Engineer: The target is a RidA family protein from Pseudomonadota: MTENIKRFPGTARMSNMVAYQGVLLTKGITARGLPRDIKAQTADVLRQLDALLAEASLTKDALLQVMIWIADTRDFDAMNEVYDQWVPQGQQPVRACVESKLASSDLLIEIQASAALQ

The starting minibinder is: GLKEDLKVLEKNPKAKEALEELLDSLSDYTIKMVIAYEQDGIIIAFLELEDKDGKKKYPIYEFINGKFVKYNN

A model of the two together, with the target as the first chain:
Amino acid sequence: MTENIKRFPGTARMSNMVAYQGVLLTKGITARGLPRDIKAQTADVLRQLDALLAEASLTKDALLQVMIWIADTRDFDAMNEVYDQWVPQGQQPVRACVESKLASSDLLIEIQASAALQ
Amino acid sequence: GLKEDLKVLEKNPKAKEALEELLDSLSDYTIKMVIAYEQDGIIIAFLELEDKDGKKKYPIYEFINGKFVKYNN
Repeated sequence: MTENIKRFPGTARMSNMVAYQGVLLTKGITARGLPRDIKAQTADVLRQLDALLAEASLTKDALLQVMIWIADTRDFDAMNEVYDQWVPQGQQPVRACVESKLASSDLLIEIQASAALQ
Repeated sequence: GLKEDLKVLEKNPKAKEALEELLDSLSDYTIKMVIAYEQDGIIIAFLELEDKDGKKKYPIYEFINGKFVKYNN
């Protein structure tokens, strides 16, 4: 029933977010145009996620799931130093973090999330 | 040592001056890293700060109206 899907425009290739049946799904978010520094890229990706949630009138306490891809598992602790200061304590989403080669060698982290609409 | 990448500011003297003012205002912290970059026409600064107890903070600032303004989540 595609008429019940709300789409937040992005590019010709993909929506920034879609909403269906009370669930918001974001695009994969990367830190384009930054140096290859995991802490800077993590902070930037999380800032972008906050902005996407705000477009849907949500805050991060509405998050359900956060999927994290990092290019190198040696960056796991450094990524978490930034992530742990961002995630709402007592309202943490479920999370998976796995290693994967990303779409460009300049990218160290990609995050995709889902959230609950009211 | 301080790690920095400020190349985006080389041709923006007002943003460079504003960043210097921001860094001077953070005297209670050791500044470990400063990265300036541009997204969607907005100049952004990412900082890694460390307080005297060794606790780290990772603020982001946006260059708005001649000043770097802290991004508030």

Analyst: Every structure and binding outcome here is a computed prediction, with no measurement behind it.

Engineer: Take F to L at position 46 and Y to F at position 58. Binder F46 rests against target K39, A40 and A43, while Y58 contacts K39, E81, V82 and Q85, hydrogen-bonding to E81.

Analyst: This mutant is predicted to bind far worse. L46 trades target K39 for D44, and F58 loses Q85 and the E81 bond. Leucine may cover this helical surface less well than a ring, though the swaps aren't separated.

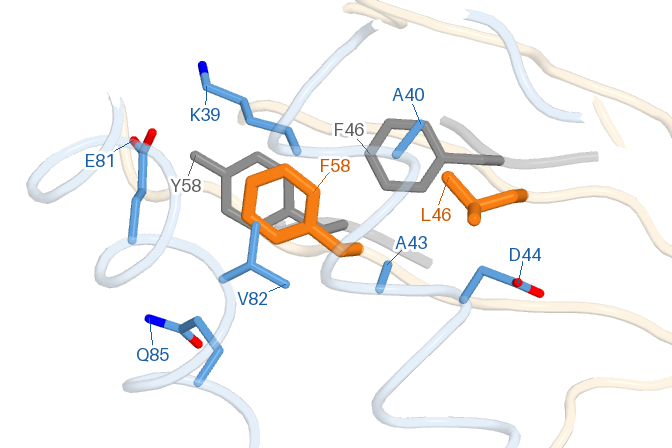
F to L at position 46 and Y to F at position 58 near target K39, A43 and E81, with old side chains gray, new ones orange and target residues blue. In every panel, a dashed line is a polar contact in that particular model; a bond that most other predictions lack is treated as absent in the text.

Engineer: What about K to T at position 56 and K to H at position 57? Binder K56 sits near the like-charged target K39 and bonds to Q85 through its backbone. K57 grazes Q85.

Analyst: The pair is expected to hurt. Both Q85 contacts persist and the charge clash disappears, so the contacts don't explain it.

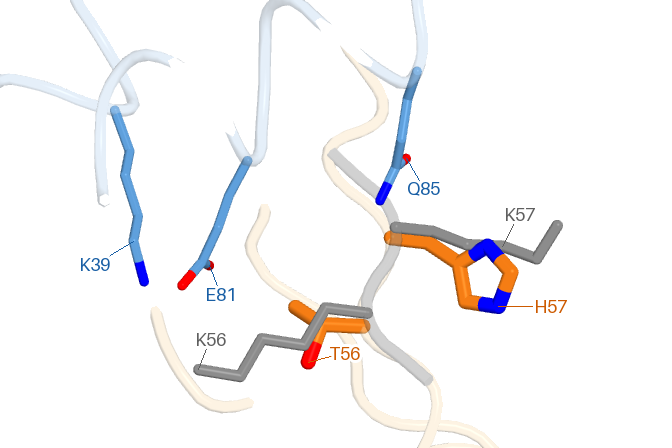
K to T at position 56 and K to H at position 57, beside target K39 and Q85.

Engineer: And K to N at position 56 with Y to F at position 58, where the lysine neighbors target K39 and the tyrosine bonds to E81?

Analyst: That is predicted to boost binding, and it becomes the parent sequence. N56 keeps the backbone bond to target Q85 and adds a hydrogen bond to E81, while F58 retains the ring's packing. The neutral amide plausibly relieves repulsion and takes over the lost hydroxyl's job.

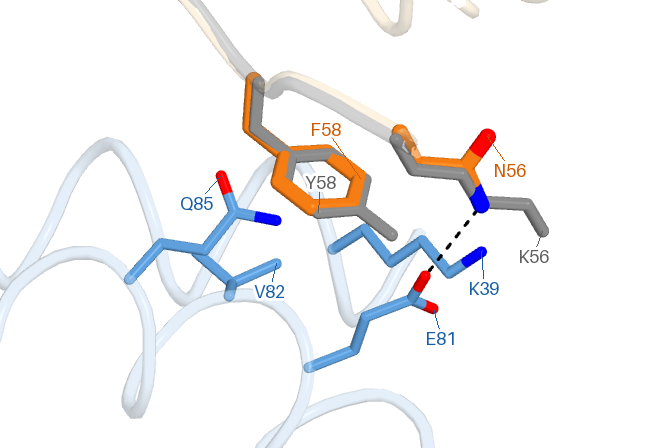
K to N at position 56 and Y to F at position 58, with target K39, E81, V82 and Q85.

Engineer: Consider D to Q at position 5 and Y to L at position 37. Binder D5 brushes target P35, and Y37 lies against L34 and D44, hydrogen-bonding to D44.

Analyst: Expect this to hurt a great deal. Q5 makes no lasting contact, and L37 keeps only target L34. Binder F46 shifts off K39 and A40, and Q39 loses its bond to R47. Leucine cannot hydrogen-bond to the aspartate, which may unsettle its neighbors.

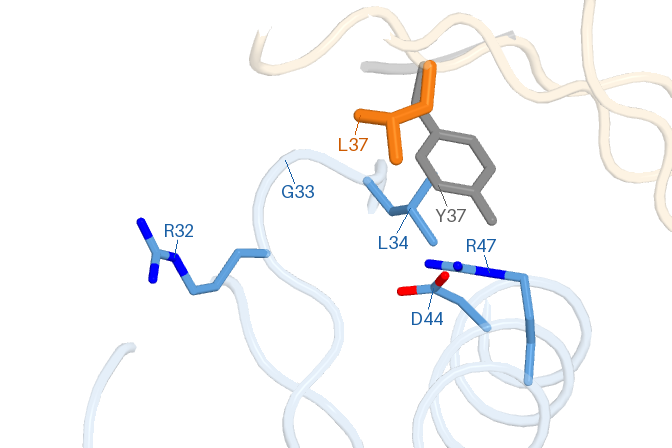
Y to L at position 37, near target L34 and D44.

Engineer: How about K to D at position 3 and Y to L at position 71? Binder K3 forms a salt bridge with target D37, and Y71 leans on R47 and D50.

Analyst: These are predicted to diminish binding sharply. D3 has no stable target partner, and L71 keeps only R47. Replacing a positive charge with a negative one near target D37 is a likely cost, although the leucine could contribute.

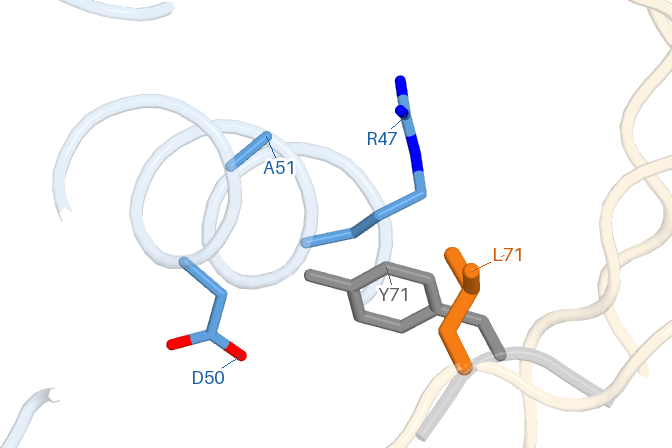
Y to L at position 71, near target R47 and D50.

Engineer: Suppose we combine Y to I at position 37, I to Y at position 44 and F to W at position 58. Binder Y37 bonds to target D44, I44 skims R47, and F58 nestles among K39, E81, V82 and Q85.

Analyst: The mutant is predicted to bind much worse, and its placement is too uncertain to read contacts. Losing the tyrosine's bond or crowding in larger rings could be responsible.

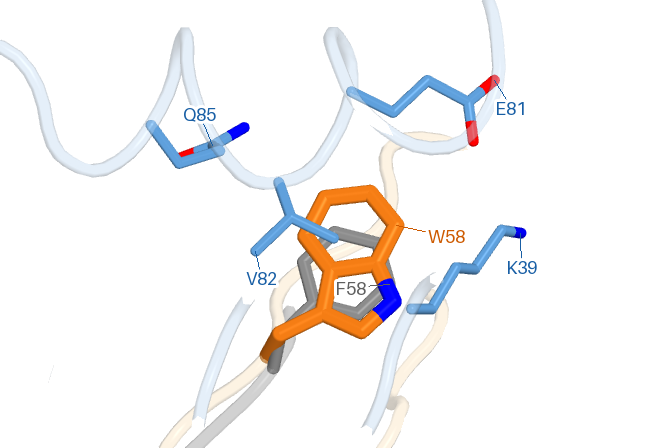
F to W at position 58, with target K39, E81, V82 and Q85.

Engineer: What of I to P at position 44 and F to M at position 46? The isoleucine lightly meets target R47, and the phenylalanine covers K39, A40 and A43.

Analyst: They are expected to hurt badly, and no reliable binding arrangement emerges. Both lie in one binder strand, where proline may break the backbone hydrogen bonding and methionine removes a flat packing face.

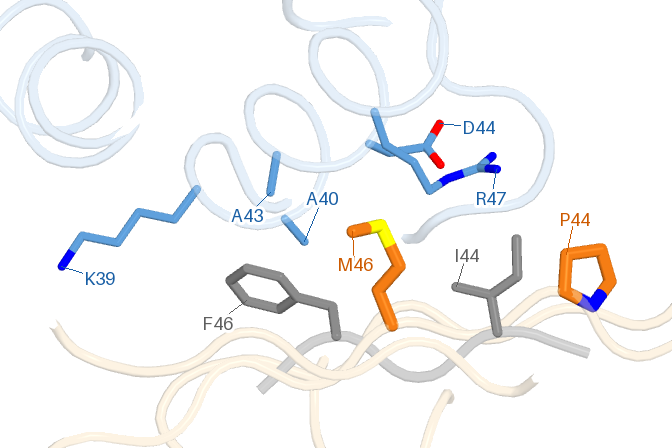
I to P at position 44 and F to M at position 46, overlaid on the parent's pose by target K39, A43 and R47.

Engineer: Then take I to F at position 44 and Y to W at position 71. Binder I44 just reaches target R47, while Y71 contacts R47 and D50.

Analyst: Together they are expected to help, and both enter the parent sequence. F44 now presses against target R47, and W71 meets R47 and A51. Binder I60 gains contact with D44, while E62 loses its salt bridge to R47. Aromatic faces suit arginine's flat, charged tip, which may outweigh that loss.

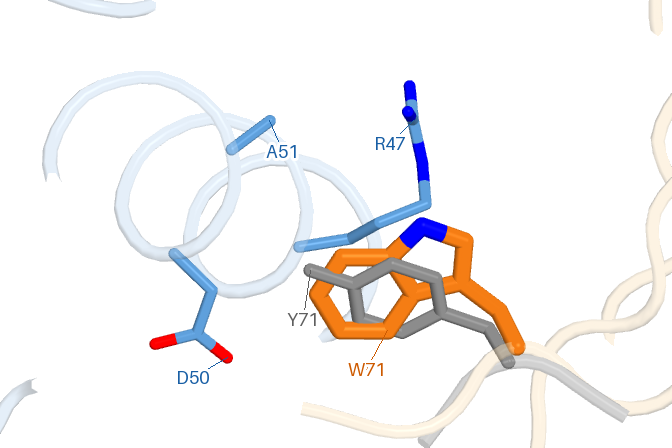
Y to W at position 71, with target R47, D50 and A51.

Engineer: What happens with I to N at position 35 and N to K at position 56? Binder I35 sits against target P35 and D37, and N56 bonds to E81 and Q85.

Analyst: Predicted binding is far worse, with no dependable docked structure. Asparagine probably suits the nonpolar proline poorly, and lysine may restore the repulsion from target K39.

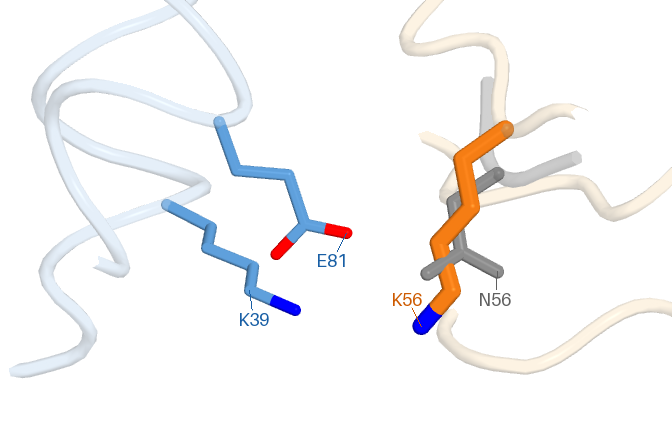
N to K at position 56, near target K39 and E81.

Engineer: And L to V at position 2 with D to K at position 24? Neither binder residue consistently touches the target.

Analyst: Binding is predicted to stay about the same. The replacements don't engage the target either, which likely explains it. The parent sequence stands.

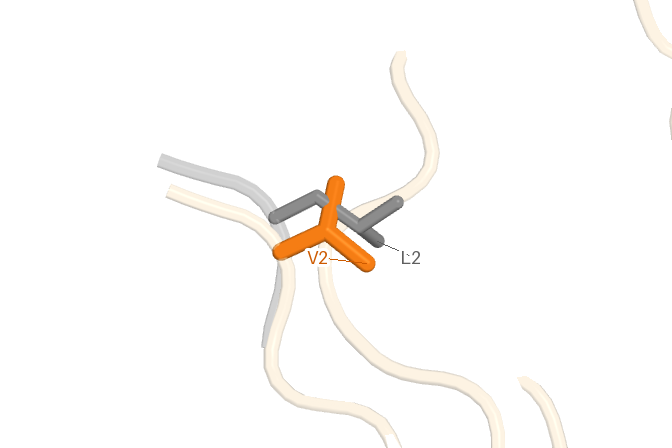
L to V at position 2, with no target residue close enough to draw.

Engineer: Consider Q to A at position 39 and F to L at position 58. Binder Q39 hydrogen-bonds to target D44, R47 and the backbone of R32. F58 contacts K39, E81, V82 and Q85.

Analyst: This is predicted to diminish binding greatly. A39 only grazes target R47, and L58 keeps just E81 and V82. The combined loss of a polar network and the ring's reach probably accounts for it.

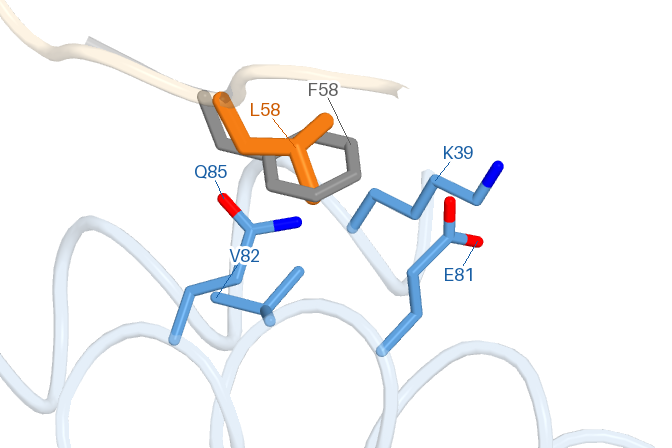
F to L at position 58, among target K39, E81, V82 and Q85.

Engineer: How about I to V at position 35, E to I at position 38 and N to Q at position 56? Binder I35 touches target P35 and D37, E38 brushes R32 and G33, and N56 bonds to E81 and Q85.

Analyst: The mutant is predicted to bind worse. V35 loses target D37, I38 holds no contact, and Q56 bonds to K39 instead of E81, keeping Q85. Side-chain length may matter at 35 and 56, even when the chemistry is preserved.

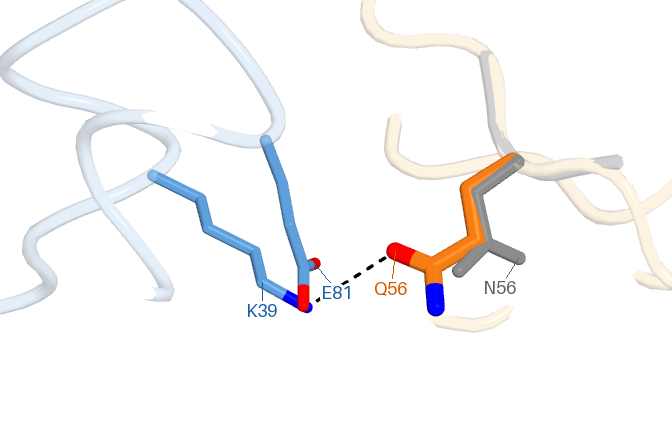
N to Q at position 56, beside target K39 and E81.

Engineer: Take L to V at position 2, M to K at position 33 and W to V at position 71. Binder L2 doesn't engage the target, M33 lies against D37, and W71 against R47 and A51.

Analyst: This one is predicted to bind better and becomes the parent sequence. K33 keeps the packing with target D37 and adds a salt bridge. V71 retains only R47, and V2 stays uninvolved. The charge pair is the likeliest gain, though it isn't isolated, and position 71 apparently can do without a ring.

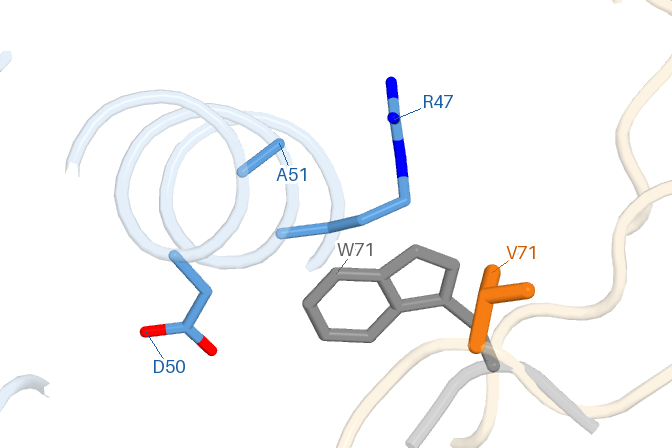
W to V at position 71, near target R47 and A51.

Engineer: What about D to Y at position 5, Q to N at position 39 and F to L at position 58? Binder D5 skims target P35, Q39 bonds to R32, D44 and R47, and F58 spans K39, E81, V82 and Q85.

Analyst: The combination is expected to hurt. Y5 settles against target P35, but N39 makes only glancing contacts, and L58 again loses K39 and Q85. Asparagine seems too short to maintain glutamine's hydrogen bonds.

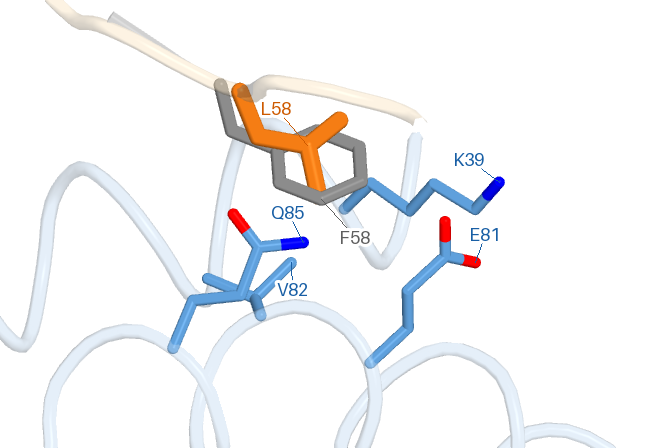
F to L at position 58, with target K39, E81, V82 and Q85.

Engineer: And E to W at position 38 with I to L at position 60? Binder E38 grazes target R32 and G33, while I60 fits against A43, D44 and R47.

Analyst: These swaps are predicted to diminish binding. W38 finds no lasting partner, L60 keeps only target R47, and binder Q39 loses its bond to that arginine. Isoleucine's branching near the backbone may fit this strand and the facing helix better.

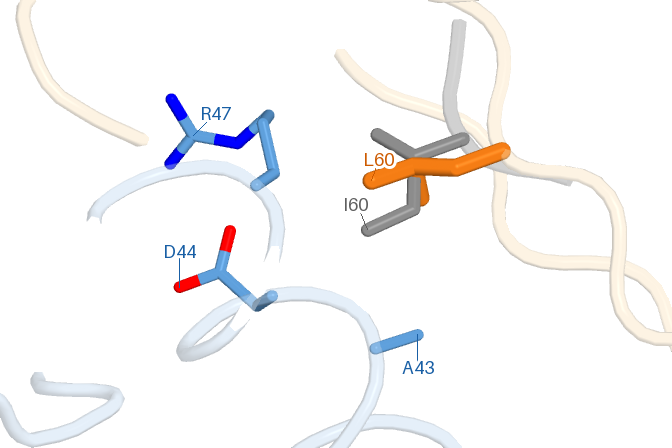
I to L at position 60, facing target A43, D44 and R47.

Engineer: Suppose K to A at position 33 and I to K at position 60. Binder K33 pairs with target D37, and I60 contacts A43, D44 and R47.

Analyst: That is expected to hurt severely, and the model gives no trustworthy placement. Alanine cannot form the salt bridge, and lysine would presumably bring positive charge beside target R47.

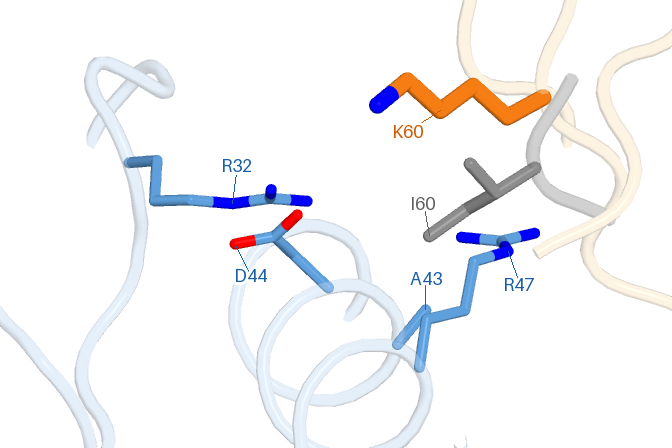
I to K at position 60, near target A43, D44 and R47.

Engineer: Which design comes out best overall?

Analyst: The parent sequence carrying V2, K33, F44, N56, F58 and V71. It has a confidently modelled interface and is predicted to bind far better than the start: GVKEDLKVLEKNPKAKEALEELLDSLSDYTIKKVIAYEQDGIIFAFLELEDKDGKNKFPIYEFINGKFVKVNN

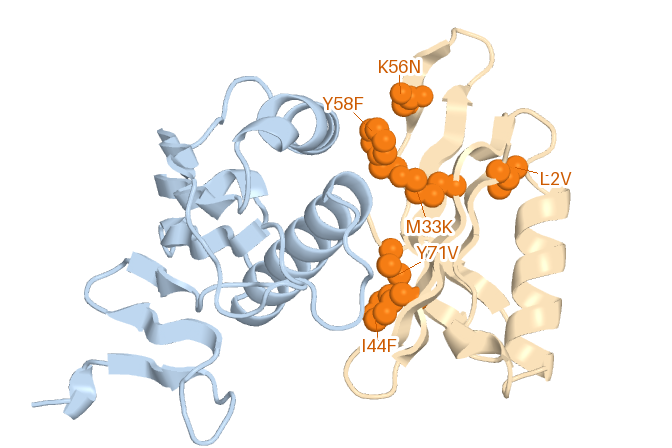
The final complex, with the target pale blue, the binder pale orange and side chains changed from the start as orange spheres.

Engineer: So what does this target want from a binder?

Analyst: The predictions favor a strand-based face combining snug packing with well-placed polar groups. Along the target's loop, they favor binder K33 opposite D37 and I35 against P35. At the adjoining helix, binder Y37 and Q39 hydrogen-bond to target D44, with Q39 also reaching R32 and R47. Binder F46 and I60 cover target A43 and its neighbors, F44 and V71 meet R47, and E48 pairs with K39. Toward target E81 and Q85, the predictions favor a neutral amide, N56, beside a ring, F58.

Since the swaps came in groups, individual roles remain inferences. With that caveat, the predictions favor avoiding like charges near target D37, K39 and R47, proline in a contacting strand, shorter side chains at binder positions 35, 37 and 39, and loss of the rings at 46 and 58.